Engineer: This site poses a mixed chemical problem. Lysines and arginines crowd around strands that also show valines and tyrosines, so a binder has to answer positive charge and cover greasy surface at once. The target is large ribosomal subunit protein uL23 from the Patescibacteria group, and the binder is an antibody Fv.
Target sequence: MASLNLKPNNVLLRPRITEKAALGADKSNVYVFEVMPSATKKSISASVHEVYGVRPVKVRVAVMPSKQVFVRGKKGIKSGGKKAYVYLKKGDKIELV
Starting heavy and light chains: VH: DVQLQESGPGLVKPSQSLSLTCSVTGYSITSIYLLNWIRQFPGNKLEWMGYILTDGAFDYNPSLKNRVSITRDTSKNQFFLKLNSVTAEDTARYYCTRSDGAEEYWGQGTLVTVSA VL: DIVMTQSQKFMSTSVGDRVSITCKASQNIEYYLAWYQQKPGQSPKLLIYSASSRATGVPDRFTGSGSGTDFTLTINNMKSEDLADYFCQQDYSDPETFGAGTKLELK

The predicted pose of the binder on its target:
Amino acid sequence: MASLNLKPNNVLLRPRITEKAALGADKSNVYVFEVMPSATKKSISASVHEVYGVRPVKVRVAVMPSKQVFVRGKKGIKSGGKKAYVYLKKGDKIELV
Amino acid sequence: DVQLQESGPGLVKPSQSLSLTCSVTGYSITSIYLLNWIRQFPGNKLEWMGYILTDGAFDYNPSLKNRVSITRDTSKNQFFLKLNSVTAEDTARYYCTRSDGAEEYWGQGTLVTVSA
Amino acid sequence: DIVMTQSQKFMSTSVGDRVSITCKASQNIEYYLAWYQQKPGQSPKLLIYSASSRATGVPDRFTGSGSGTDFTLTINNMKSEDLADYFCQQDYSDPETFGAGTKLELK
């Protein structure tokens, strides 16, 4: 599943809702997004503010690892991508959906 | 309640690898917190080295990314720093930290001297 | 890399004073500025995050202000336990970078 984001300032591809549910057990206000490979802390922060109206306290970016895959018995690589952990202050929320 | 403690050799020879362990008590490292390594040089300059996230994803300071790796062992509630090909310029106090942006816990730091 | 400049390396003050420590970023970092306190023999301690928000347990005599490129940490009613090194740190762009620090001393 892939989508092309044509908006010039939005680098958020999709929320990772399953990781938010797992993280919520610690009462921390963190949200995880899959982001464009070109995304930076700056562009992610701007996109979160533009799309959801909240200002992050902290943003962390990490590369999702590539996977080795086999298609018809031949070796290939599926690209991983980039994800962002977005930390919000208490009282701020992102409504996903 | 949360405690982080760095451990490892205090003296490392040039060209060898520096390996440090951060032992965490009071919380599971599989929780949502951001785990970092930060070092402080003689003269007090601080440098962020990298972080590891709860699912094992990581990122490193570009100035170090050819030499550094950060890993974890969730069964021991520990995460690790390895720095390859050290020189005297890597002499510093090394800290592990846990952060959620508003709260931050630091270990006591461990001094590593790189000398022949 | 974004350079964080703390122009005063040393500041002399007295108990009860109002002290202001400044930090300038080499480019606009919006509000992604933290202040750390480090006492001799101790690890750094987070005081202020997001330019003006106090971390948990930090006394309200510590206030942070500023945005963009110019930031200030203000200590109202200076106490002897506030004698320490103070570092600013940006978290706007990788790598995170720190100022060189300001040492606060009793006069």

Analyst: Binder residues carry the prefix H: or L:, numbered sequentially along each chain; residues without a prefix are the target's. Structures and outcomes alike are computed, never measured, so every binding effect here, however plausible, remains a prediction.

Engineer: Take H:D100L with L:Y32L first. H:D100 only grazes S28 and Y87, while L:Y32 packs against S45 and hydrogen-bonds to it. What happens?

Analyst: The pair is predicted to impair binding, so the working design stays as it is. The model offers no reliable placement for either leucine. Leucine's side chain cannot hydrogen-bond, which probably costs something at S45, but the two edits can't be separated.

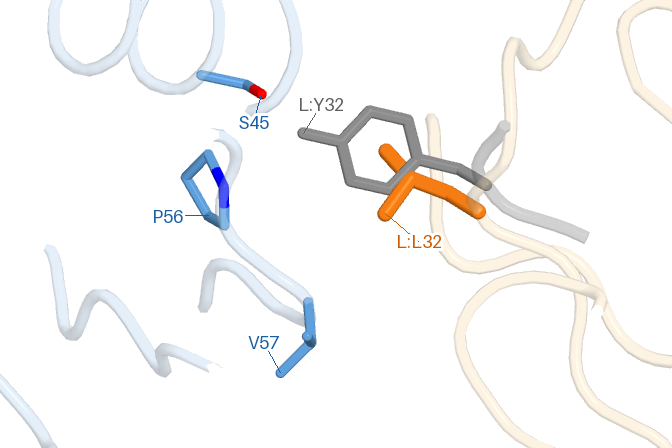
Close-up of L:Y32L, with the old side chain gray, the new one orange and the target's S45, P56 and V57 blue. These views use one predicted model apiece and draw its polar contacts as dashes; only those that persist from model to model count as bonds in the text.

Engineer: Next, H:Y51R alone. The tyrosine packs on R60, and its side chain hydrogen-bonds to the backbone of V61.

Analyst: That edit is computed to be highly unfavorable, and the tyrosine stays. The arginine has no trustworthy pose. A likely reason is repulsion: it brings positive charge to a spot already held by R60.

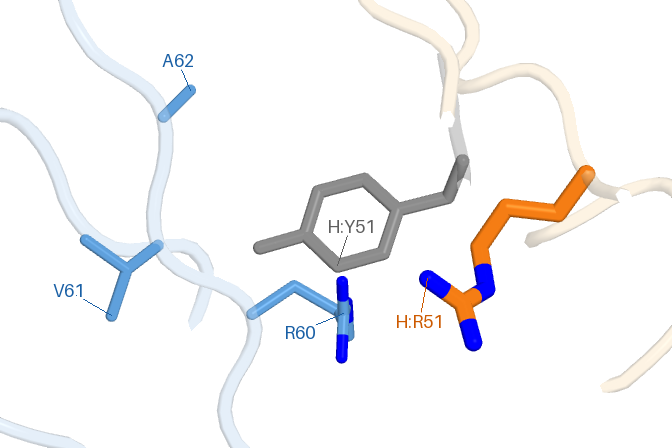
Close-up of H:Y51R near the target's R60, V61 and A62.

Engineer: What about L:D91L? The aspartate forms salt bridges with K41, K58 and R60.

Analyst: The mutant underperforms the working design in silico and is dropped. The leucine can't be placed with confidence. It carries no charge, so the likely cost is the loss of three ionic partners.

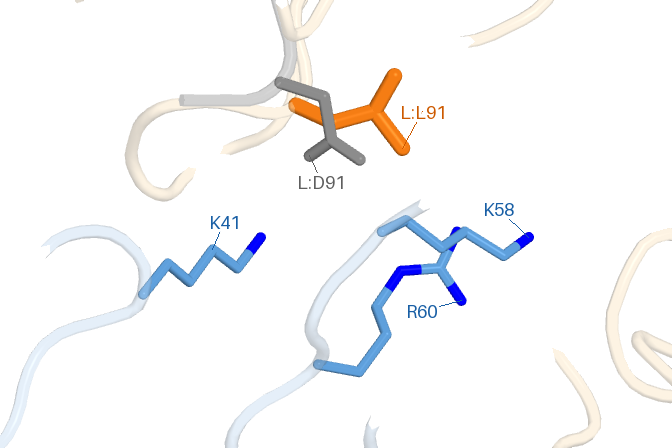
Close-up of L:D91L near the target's K41, K58 and R60.

Engineer: The same position again, as L:D91G, now with L:Y92F. The aspartate has those three salt bridges, and L:Y92 packs on K42.

Analyst: This pair is predicted to be severely damaging, and neither edit is kept. Neither new residue is placed reliably. Glycine also removes the charge at L:91, which may explain much of the drop, though the share owed to L:Y92F is unknown.

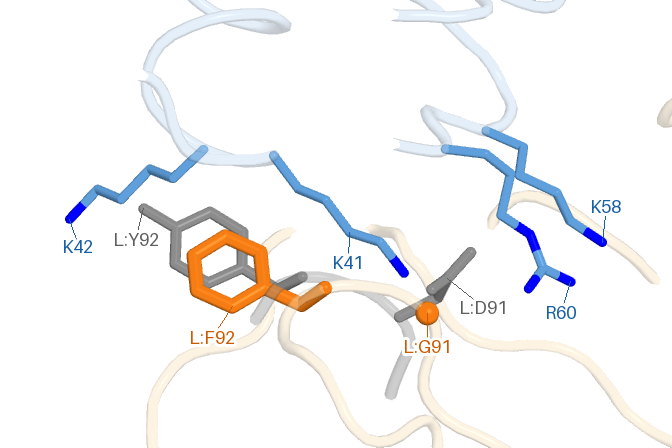
Close-up of L:D91G and L:Y92F near the target's K41, K42, K58 and R60.

Engineer: Now L:Y31R. The tyrosine packs on R55 and hydrogen-bonds through its side chain to the backbone of P56.

Analyst: It is expected to hurt binding, so the tyrosine remains. Once more the model gives no dependable pose. Arginine beside R55 sets like charges together, a plausible cause.

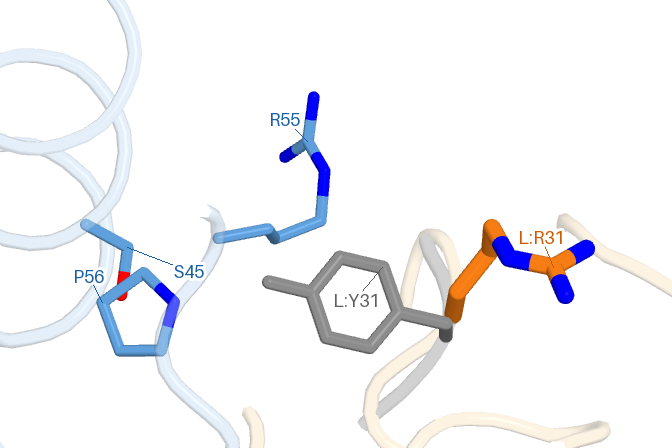
Close-up of L:Y31R near the target's S45, R55 and P56.

Engineer: On the heavy chain, H:L53T comes with H:F58Y. The leucine packs on Y85; the phenylalanine just brushes A62.

Analyst: The double mutant outperforms its parent in silico, and both edits enter the working design. H:T53 still packs on Y85. H:Y58 now packs on V63 and P65 and shares a backbone-to-backbone hydrogen bond with V63. The whole pose shifts: H:L34 reaches Y85 and H:A57 reaches A62 and M64, while H:I32 leaves V30. The wider contact around position 58 probably helps, but this mutant alone can't divide the credit.

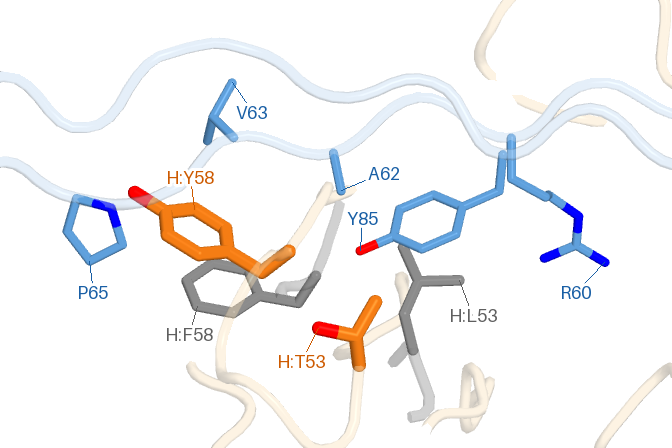
Close-up of H:F58Y and H:L53T near the target's R60, A62, V63, P65 and Y85.

Engineer: With those two in place, consider L:Y49M plus L:D91Y. L:Y49 packs on V57, and L:D91 now bridges K41 and K58.

Analyst: Binding is predicted to be strongly impaired, and the working design is unchanged. Neither replacement has a credible placement. Tyrosine is aromatic but uncharged, so the lost salt bridges are again a likely factor; the effect of L:Y49M can't be isolated.

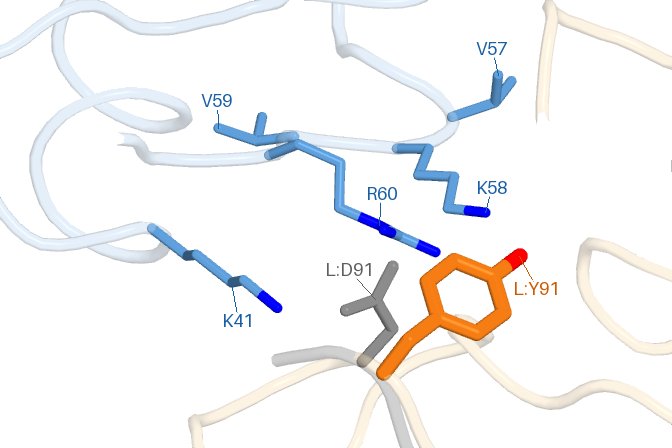
Close-up of L:D91Y near the target's K41, V57, K58, V59 and R60.

Engineer: Then three together: H:I29P, L:S50G and L:S93L. H:I29 has no lasting target contact, L:S50 hydrogen-bonds through its side chain to the backbone of V57, and L:S93 skims K41.

Analyst: The trio is computed to be unfavorable and goes no further. H:P29 grazes A22 and L23, L:G50 only skims V57, and L:L93 still just touches K41. Elsewhere H:E104 gains a salt bridge to K58, but L:D91 loses its own there and H:Y58 no longer packs on V63. Glycine has no side chain to replace the serine's hydrogen bond, one probable cost among three edits.

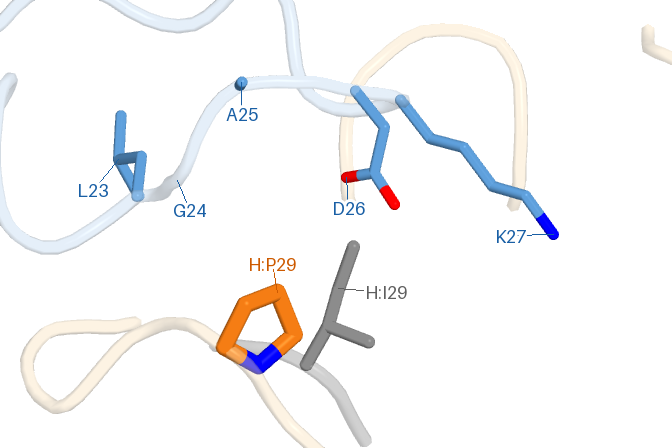
Close-up of H:I29P near the target's L23, G24, A25, D26 and K27.

Engineer: A milder change in the same loop: H:I29M with H:I32V. H:I29 still lacks a steady contact, and H:I32 packs on L23 and Y85.

Analyst: The pair is predicted to be tolerated, with binding about level, so it isn't adopted. H:M29 picks up A25 and K27; H:V32 keeps Y85 but gives up L23. Valine is smaller than isoleucine, which may account for that lost contact, and the gains and losses seem to balance.

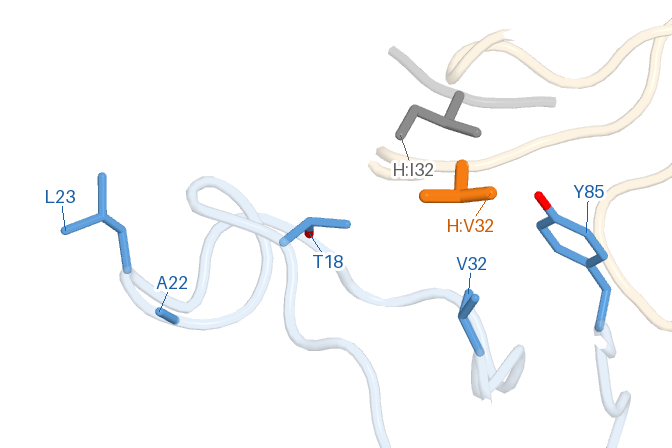
Close-up of H:I32V near the target's T18, A22, L23, V32 and Y85.

Engineer: Now H:Y58S, a test of one of the adopted residues. The tyrosine packs on V63 and P65 and has the backbone pairing with V63.

Analyst: It is predicted to be very damaging, and H:Y58 stays. The serine finds no steady contact. The pose moves: H:I32 gains V30 and H:Y33 gains S28, but H:L34 leaves Y85, H:Y51 leaves V61 and H:A57 leaves A62. Serine is probably too small to cover what the tyrosine covers. This shows that the tyrosine matters here, though not that it beats the original phenylalanine.

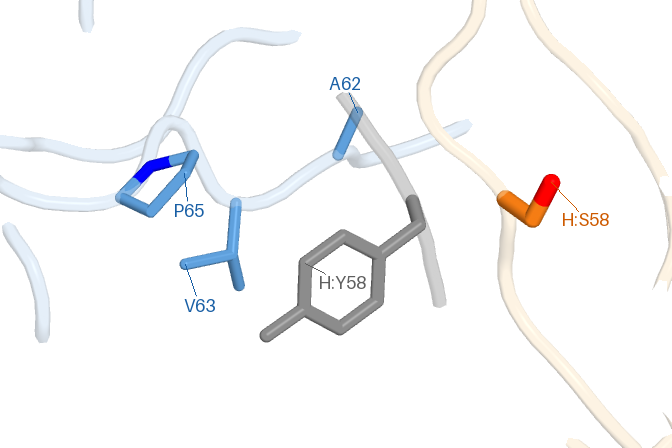
Close-up of H:Y58S near the target's A62, V63 and P65.

Engineer: Next door, H:A57G. The alanine packs on A62 and M64.

Analyst: The edit is predicted to improve binding, and glycine joins the working design. Oddly, its contacts are lighter: it merely grazes A62, V63 and M64. The contacts don't explain the gain; less bulk close to the strand may suit this spot.

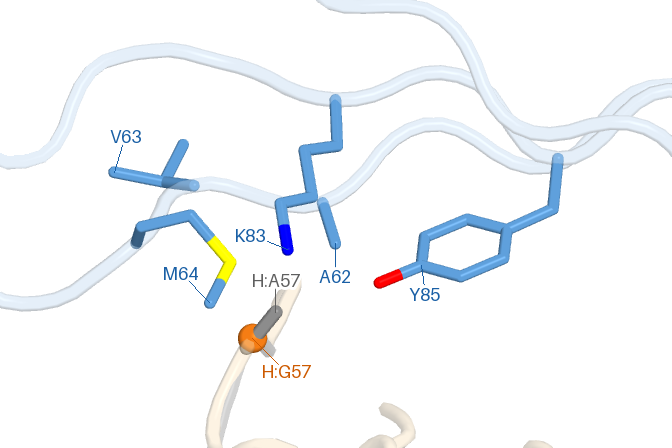
Close-up of H:A57G near the target's A62, V63, M64, K83 and Y85.

Engineer: Another trio: H:T30A, H:S31K and L:E96D. Neither heavy-chain residue has a steady contact, while L:E96 forms salt bridges with K41 and R60.

Analyst: No real change is expected, so the working design is left alone. L:D96 keeps both salt bridges, presumably because the negative charge survives. H:A30 brushes S28 and H:K31 packs on K20. H:E104 gains a salt bridge to K58, while H:N36 loses its hydrogen bond to R60.

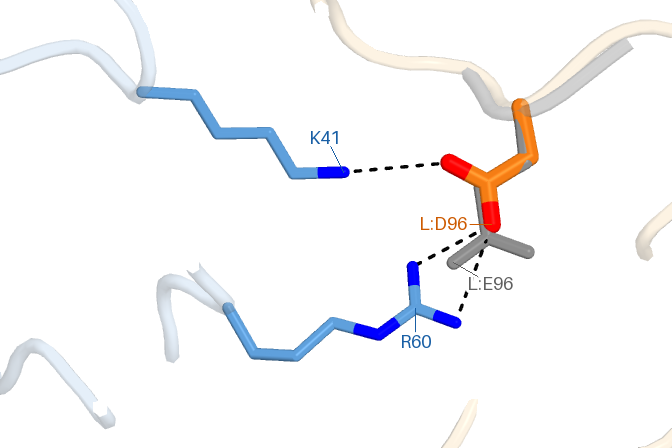
Close-up of L:E96D near the target's K41 and R60.

Engineer: And H:D59G with L:D94P? H:D59 lightly touches V61; L:D94 packs on K41 and forms a salt bridge with it.

Analyst: Together they are computed to be markedly unfavorable, and both are rejected. Neither new residue is placed with any certainty. Proline can't replace the charge facing K41, a likely part of the loss, but the mutant doesn't say how much belongs to H:D59G.

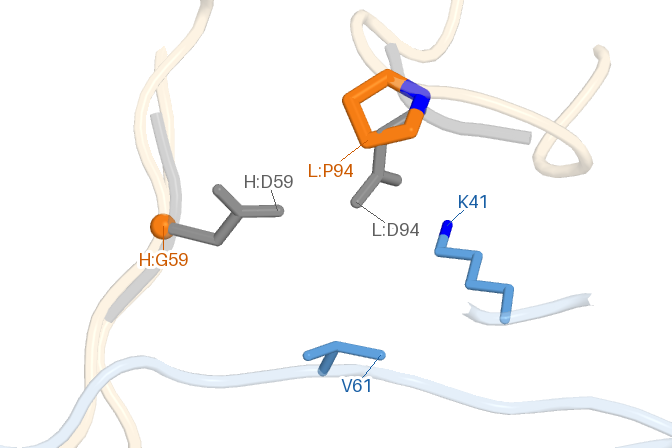
Close-up of L:D94P and H:D59G near the target's K41 and V61.

Engineer: Three more at once: H:D55E, L:D91L and L:Y92F. H:D55 has a salt bridge to K83 and a hydrogen bond to Y85, L:D91 now bridges only K58, and L:Y92 packs on K42.

Analyst: This combination is predicted to be advantageous, and all three edits are carried forward. H:E55 keeps the K83 salt bridge but not the Y85 hydrogen bond. L:L91 packs on K58 and L:F92 on K42. The pose shifts, letting H:Y33 pack on T18 and V30 and hydrogen-bond to D26.

Engineer: Yet L:D91L looked harmful before.

Analyst: It did, in a different background, where the aspartate had three ionic partners rather than one. Less charge pairing to lose may be why leucine is acceptable now. None of the three edits can claim the gain.

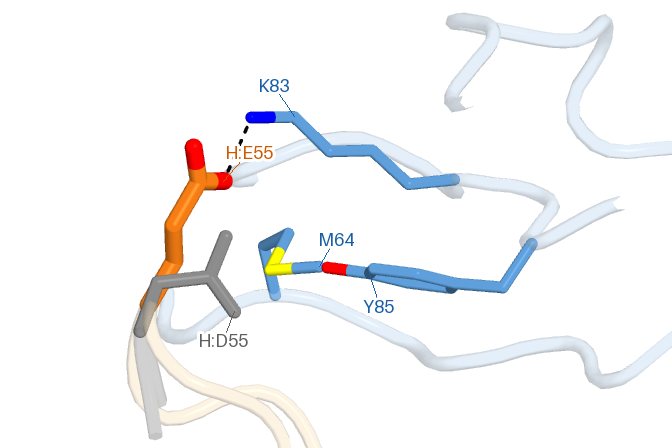
Close-up of H:D55E near the target's M64, K83 and Y85.

Engineer: From there, H:S31E with H:S99L. H:S31 packs on K20; H:S99 hydrogen-bonds to K58 and packs on Y87.

Analyst: The pair is expected to hurt, so both serines stay. H:E31 has no steady contact, despite its charge being opposite to K20's. H:L99 packs on R60 instead, and its nonpolar side chain can't replace the serine's polar one, a possible cost. H:Y33 also loses T18 and D26, and H:D100 loses S28.

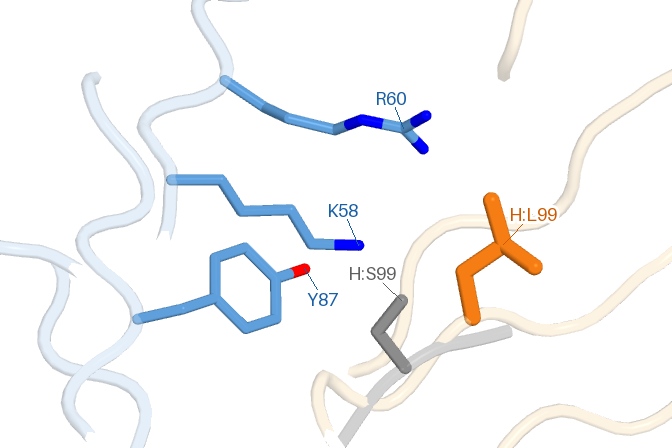
Close-up of H:S99L near the target's K58, R60 and Y87.

Engineer: So which design finishes best?

Analyst: The working design as it stood before that last pair. It carries H:L53T, H:D55E, H:A57G, H:F58Y, L:D91L and L:Y92F, and is predicted to bind far better than the start, with moderate confidence in its modelled interface.
Final heavy and light chains: VH: DVQLQESGPGLVKPSQSLSLTCSVTGYSITSIYLLNWIRQFPGNKLEWMGYITTEGGYDYNPSLKNRVSITRDTSKNQFFLKLNSVTAEDTARYYCTRSDGAEEYWGQGTLVTVSA VL: DIVMTQSQKFMSTSVGDRVSITCKASQNIEYYLAWYQQKPGQSPKLLIYSASSRATGVPDRFTGSGSGTDFTLTINNMKSEDLADYFCQQLFSDPETFGAGTKLELK

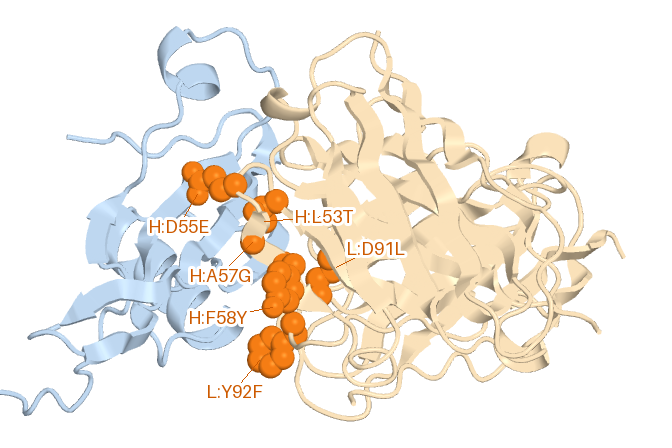
The whole final complex, with the target pale blue, the binder pale orange and the side chains that differ from the start as orange spheres.

Engineer: What does this target want from a binder?

Analyst: The predictions favor acids facing its basic patches: H:E55 toward K83, L:D94 toward K41, and L:E96 toward K41 and R60, where aspartate also serves. They favor tyrosines at H:51, H:58 and L:31, and single edits speak against arginine at H:51 or L:31 and serine at H:58. Glycine suits H:57, also on the evidence of a single edit.

Engineer: And the less certain positions?

Analyst: L:91 depends on its surroundings: losing the aspartate looks costly early, yet leucine fits the final combination. Phenylalanine at L:92 and threonine at H:53 appear in improved mutants, but only alongside other edits. Keeping L:Y32, L:Y49 and H:S99 is sensible, though their replacements were also tested only in company. Above all, avoid adding positive charge beside R55 or R60, and avoid trimming the aromatic cover over V63 and P65.